# Mutations in a minibinder against a Bacteroidales HMA domain-containing protein

The target is an HMA domain-containing protein from Bacteroidales.

Target sequence: MERTFKTNAKCAGCVAKIGEKLNHTPGITEWSIDLTNPNRTLLINSSLTDNEIITLVSEAGFKAEKLA

Starting binder sequence: GEEEIIKKIKEILEKAEEEKAEEGVKLVEKADDETLEEFEKELYKAKDEVVKKIDDPKKMQIINDIFDKIEDKVKERIKKAKESS

However plausible they seem, all structures and binding effects described here are computed predictions, not measurements.

## 1. Asp48Ala + Asn64Ser

With Asp48Ala + Asn64Ser, the design ranks far below the starting binder, which remains the incumbent. Originally, binder Asp48 rests against target Cys11 and hydrogen-bonds to the backbone of Gly13, while binder Asn64 bonds to the backbone of target Gly61 and lies against Phe62. The mutant cannot be placed reliably on the target. Its shorter side chains probably forfeit those backbone bonds, though either mutation could be responsible.

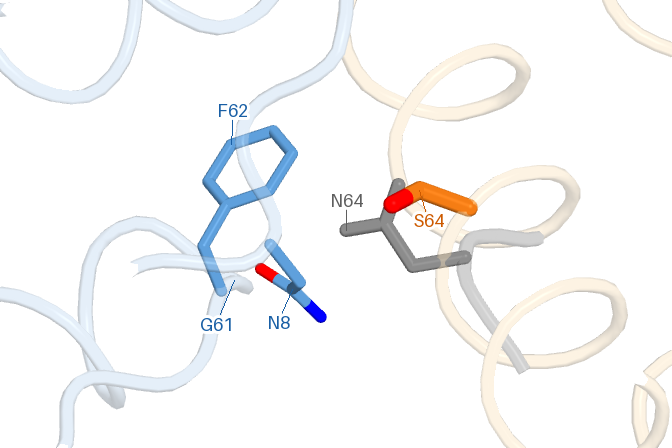
Asn64Ser near target Asn8, Gly61 and Phe62, with the old side chain gray, the new one orange and target residues blue. Here and below, any dashes link polar atoms that lie close in one sampled model; the text counts only contacts that most of the models share.

## 2. Met60Lys + Asp68Gly

Met60Lys + Asp68Gly makes predicted affinity fall sharply and yields no dependable model of the complex. In the incumbent, Met60 nestles among target Lys17, Gly61 and Phe62, and binder Asp68 forms a salt bridge with target Lys10. The new lysine would put positive charge beside one target lysine, while glycine removes the partner of the other and may weaken the binder's fourth helix.

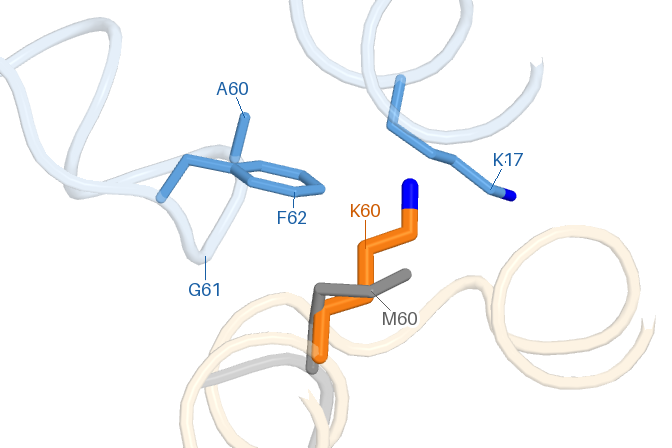
Met60Lys, superimposed on the incumbent's pose, with target Lys17, Ala60, Gly61 and Phe62.

## 3. Val51Arg + Asp65Glu

The design carrying Val51Arg + Asp65Glu ranks much lower, and its position on the target is uncertain. Binder Val51 normally fits against target Gly13 and Cys14, where a long, charged arginine may find little room. Glutamate keeps the charge that pairs binder Asp65 with target Lys63, so the arginine is the likelier cause, although it is not tested alone.

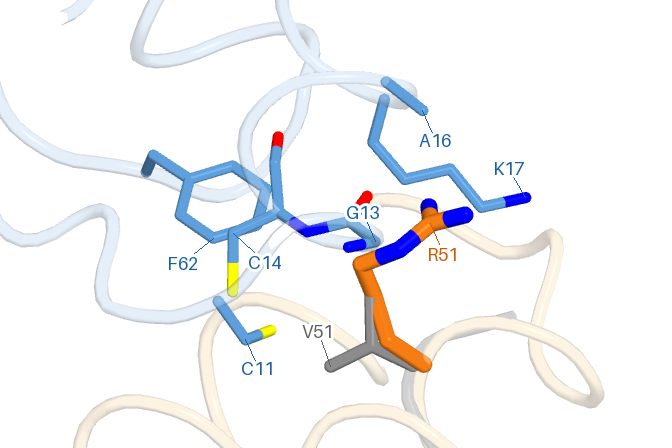
Val51Arg, overlaid on the incumbent's pose, with target Cys11, Gly13, Cys14, Ala16, Lys17 and Phe62.

## 4. Lys47His + Gln61Ala

Predicted affinity rises with Lys47His + Gln61Ala, and this design becomes the incumbent. Binder Lys47 only grazes target Asn8, Lys10, Cys11 and Cys14, whereas histidine settles against Lys10. A mostly neutral ring plausibly suits that positive neighbour better. Binder Ala61 keeps the contact that glutamine makes with target Gly61.

Elsewhere, binder Asp68 gains a hydrogen bond to target Asn8, and binder Glu71 a salt bridge with target Arg40. The improvement cannot be assigned to either mutation separately.

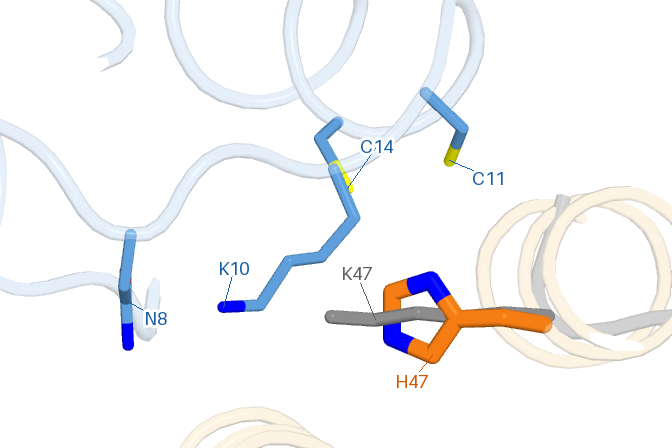
Lys47His beside target Asn8, Lys10, Cys11 and Cys14.

## 5. Phe67Met

Phe67Met ranks higher and is carried forward. Both the old and new side chains, on the binder's fourth helix, lie against target Lys10, so the contacts alone do not explain the gain. Flexible methionine may follow the lysine's hydrocarbon stem more closely than a rigid ring can.

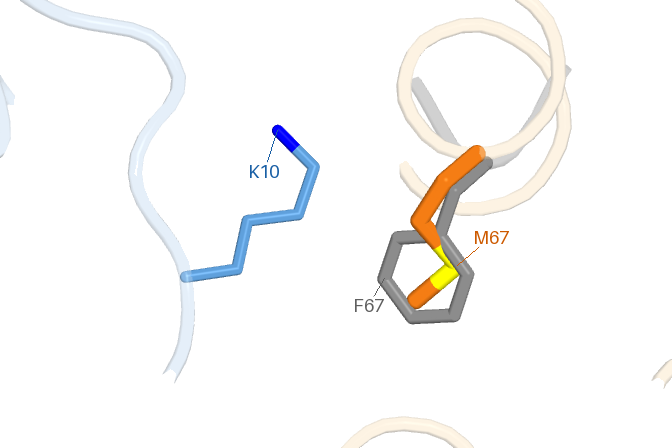
Phe67Met next to target Lys10.

## 6. Tyr44Gly

With Tyr44Gly, predicted affinity falls, so the tyrosine stays. From the binder's third helix, Tyr44 leans on target Lys10 and hydrogen-bonds to target Arg40. Glycine makes no lasting contact with the target. The loss probably reflects those missing interactions, perhaps compounded by glycine's tendency to loosen helices.

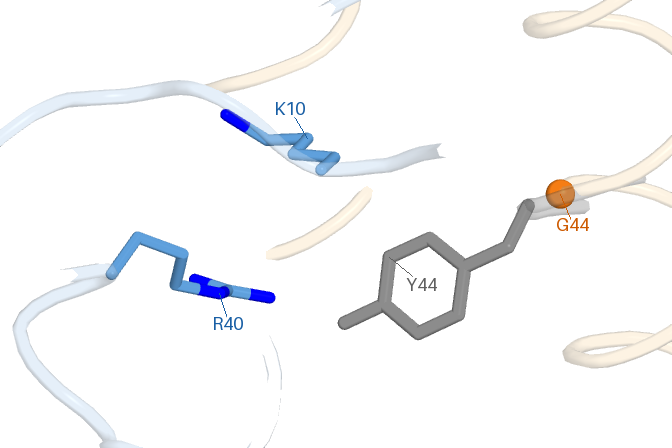
Tyr44Gly with target Lys10 and Arg40.

## 7. Ile54Thr + Ser84Asn

Ile54Thr + Ser84Asn ranks above the incumbent and replaces it. Binder residue 54, in the loop between the third and fourth helices, hydrogen-bonds to target Lys17 through its backbone with either side chain. Binder residue 84 has no persistent target contact before or after. A salt bridge appears between binder Asp68 and target Lys63, hinting at an indirect adjustment, but the mutated sites offer no clear explanation.

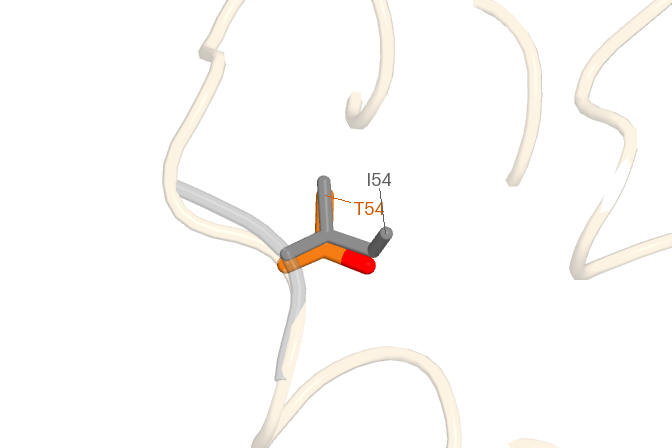
Ile54Thr, with no target residue near enough to be drawn.

## 8. Asp48Met + Glu71Asp

Under Asp48Met + Glu71Asp, predicted affinity falls steeply. Binder Met48 still touches target Cys11 but lacks aspartate's hydrogen bond to the Gly13 backbone. Binder Asp71 remains against target Lys10, yet loses glutamate's salt bridges to Lys10 and Arg40, apparently because the same charge on a shorter chain cannot reach. Binder Lys52 also leaves target Gly13, and binder Asp68 parts from target Lys63.

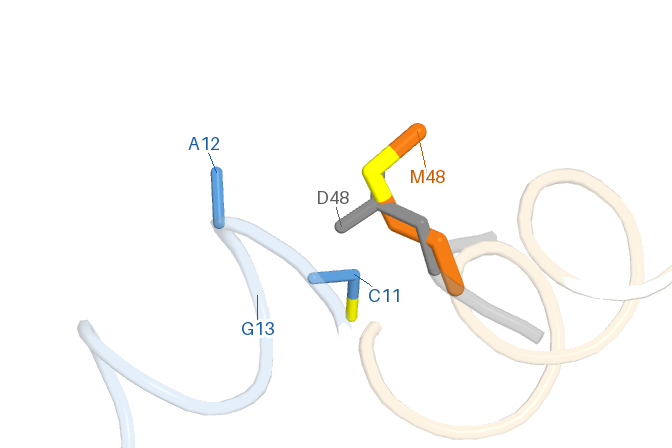
Asp48Met beside target Cys11, Ala12 and Gly13.

## 9. Lys15Glu

Lys15Glu leaves predicted affinity essentially unchanged and is not retained. The position lies on the binder's first helix, where neither side chain steadily engages the target, which probably explains why reversing the charge matters so little.

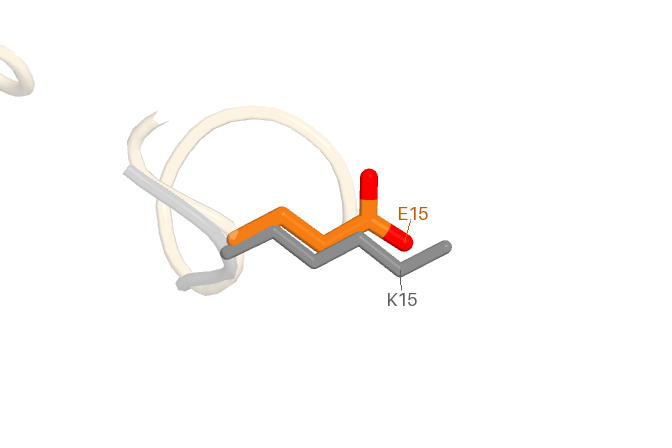
Lys15Glu, with no target residue within drawing distance.

## 10. Tyr44Glu + Asp48Glu

The Tyr44Glu + Asp48Glu design ranks far lower than the incumbent. Binder Glu44 merely brushes target Arg40, giving up tyrosine's hydrogen bond there and its packing against target Lys10. A complementary charge thus seems a poor substitute for the ring. Binder Glu48 preserves the contacts with target Cys11 and the Gly13 backbone, but binder Lys52 loses touch with Gly13, so the longer acid may carry a cost too.

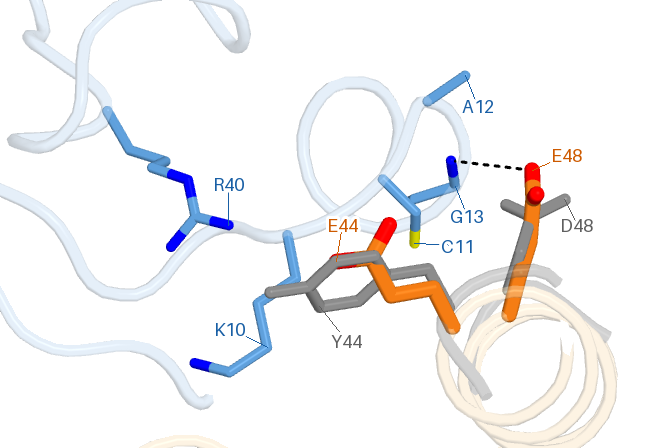
Tyr44Glu + Asp48Glu with target Lys10, Cys11, Ala12, Gly13 and Arg40.

## 11. Asp65Asn

Asp65Asn ranks about level with the incumbent, which is kept. The salt bridge from binder Asp65 to target Lys63 becomes a hydrogen bond from asparagine. A neutral polar partner appears sufficient here, possibly because binder Asp68 also offers that lysine a negative charge.

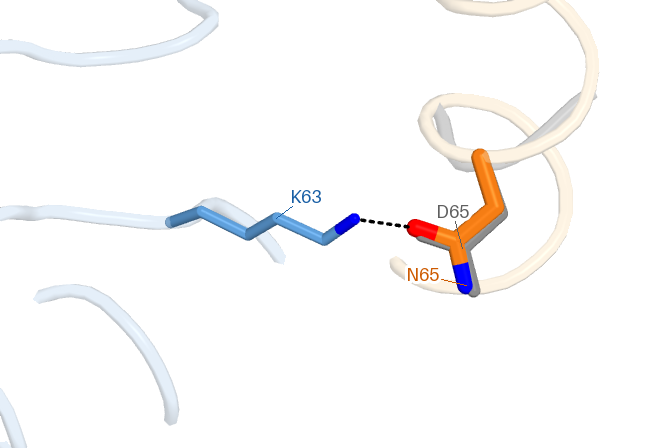
Asp65Asn facing target Lys63.

## 12. Val51Ser

Val51Ser brings a large fall in predicted affinity. Binder Ser51 makes a backbone hydrogen bond to target Lys17, but valine's packing against target Gly13 and Cys14 is gone. Binder Lys52, Asp55 and Asp68 also lose their respective contacts with target Gly13, Lys17 and Lys63. Such wide effects from a lone mutation suggest that the compact, nonpolar valine seats the surrounding interface.

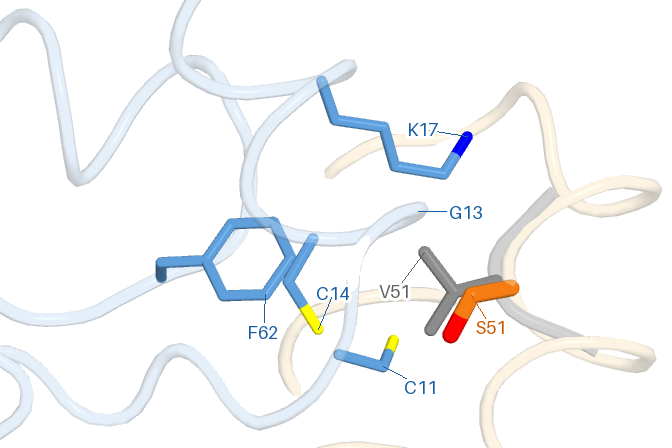
Val51Ser among target Cys11, Gly13, Cys14, Lys17 and Phe62.

## 13. Lys15Glu + Lys75Leu

With Lys15Glu + Lys75Leu, predicted affinity holds roughly steady, and neither mutation is adopted. Binder residue 15 again stays out of the interface. Replacing binder Lys75 removes a positive charge near target Arg40, but leucine finds no stable contact, and the bridge from binder Asp68 to target Lys63 disappears. These effects may cancel, or both may be minor.

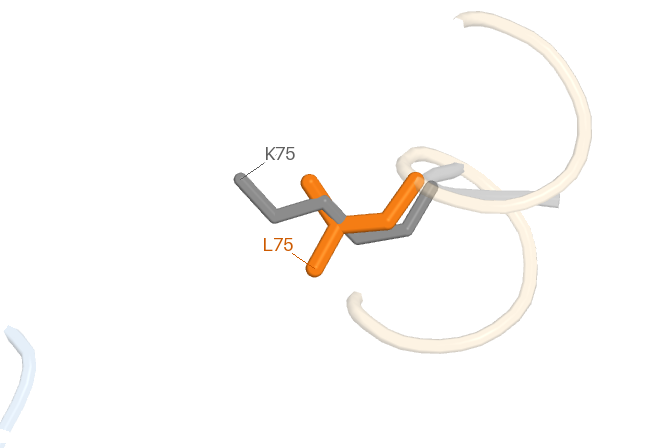
Lys75Leu, with no target residue close enough to show.

## 14. Met60Thr + Glu71Gln

Met60Thr + Glu71Gln places the design much lower in the ranking. Binder Thr60 still meets target Gly61 and Phe62 but no longer reaches Lys17. Binder Gln71 stays against target Lys10 but, being neutral, cannot form salt bridges with it or Arg40.

Binder Val51 exchanges target Cys14 for Lys17, while binder Tyr44 loses its packing against target Lys10 and binder Asp55 its bridge to target Lys17. Lost reach and lost charge could both contribute.

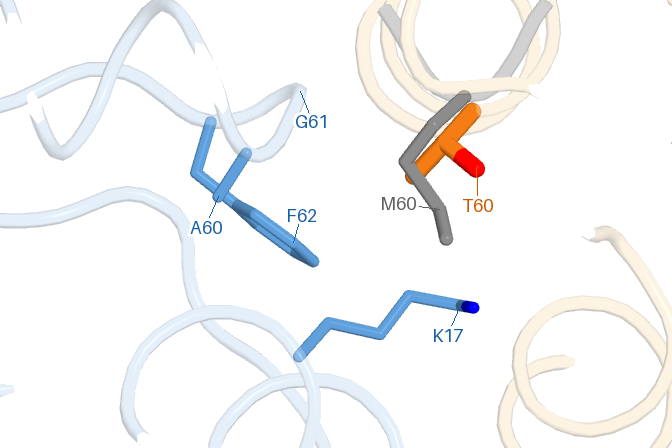
Met60Thr near target Lys17, Ala60, Gly61 and Phe62.

## 15. Lys7Asn

Lys7Asn makes no appreciable difference to the ranking, and the incumbent stands. Neither lysine nor asparagine at this binder position maintains a target contact, consistent with the first helix playing little direct part in recognition.

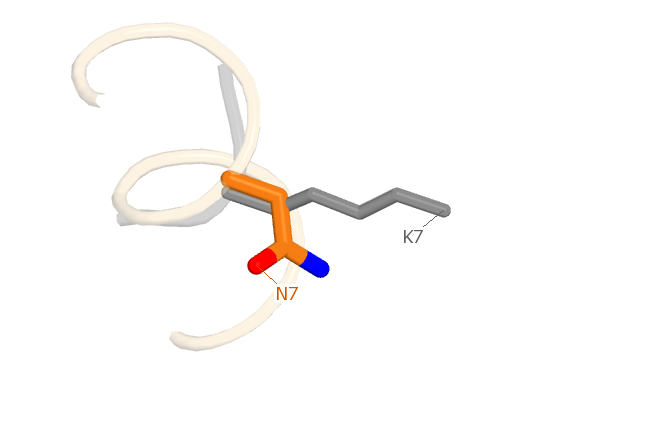
Lys7Asn, with no target residue near enough to appear.

## 16. Tyr44Ile + Asp68His

For Tyr44Ile + Asp68His, predicted affinity falls a long way. Binder Ile44 only skims target Lys10 and Cys11 and has no hydroxyl to offer Arg40. Binder His68 scarcely reaches target Lys10, whereas aspartate bridges Lys10 and Lys63 and both touches and hydrogen-bonds to Asn8. Binder His47 also separates from target Lys10, and binder Glu71 loses its bridges to target Lys10 and Arg40. Together, the mutations seem to dismantle the network around this basic patch.

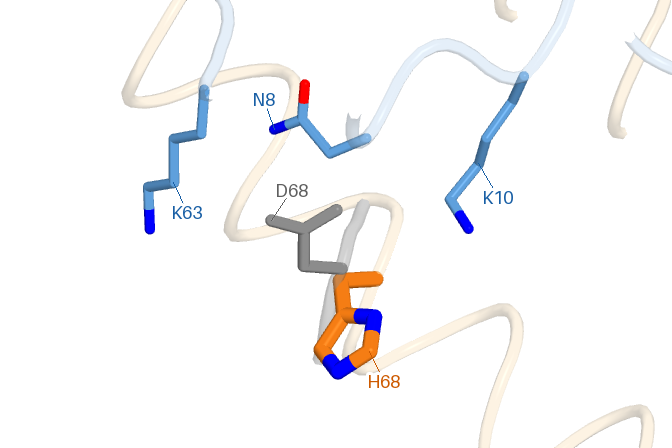
Asp68His with target Asn8, Lys10 and Lys63.

## What the predictions favor

The best design overall is design 7, which carries Lys47His + Ile54Thr + Gln61Ala + Phe67Met + Ser84Asn. It ranks far higher than the starting binder, and its interface is modelled with confidence.

Final binder sequence: GEEEIIKKIKEILEKAEEEKAEEGVKLVEKADDETLEEFEKELYKAHDEVVKKTDDPKKMAIINDIMDKIEDKVKERIKKAKENS

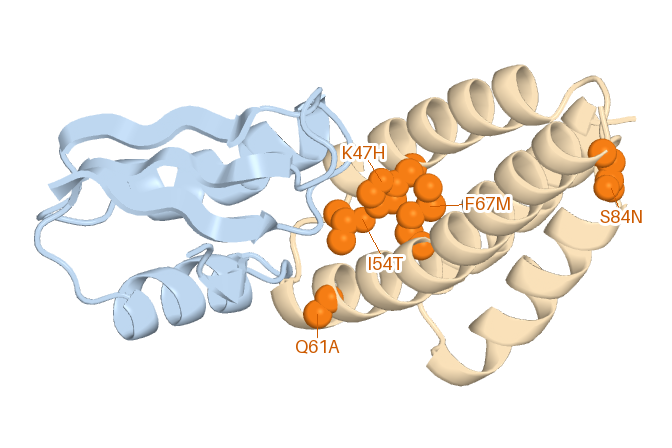
The final complex, with the target pale blue, the binder pale orange and side chains that differ from the start as orange spheres.

The predictions favor a binder that surrounds target Lys10 with both packing and negative charge. Binder Tyr44, His47 and Met67 supply the packing, with single mutations supporting tyrosine over glycine and methionine over phenylalanine. Binder Asp68 and Glu71 supply the charge and extend it toward target Lys63 and Arg40, where glutamate's length appears useful.

Along target Cys11, Gly13 and Cys14, the favored binder residues are a compact hydrophobe at 51 and an aspartate at 48 that bonds to the backbone. Against target Gly61 and Phe62, they are a long, nonpolar Met60 and a hydrogen-bonding Asn64, with alanine sufficient at 61. The binder's loop holds target Lys17 through Asp55 and the backbone of Thr54. The evidence for binder positions 48, 60, 64, 68 and 71 comes only from paired mutations, so their individual importance is less certain.

Binder positions 7, 15, 65 and 75 tolerate the substitutions tried. The predictions argue against removing the ring at 44, putting polar or charged residues at 51 or 60, shortening 64, or replacing the acids at 48, 68 and 71.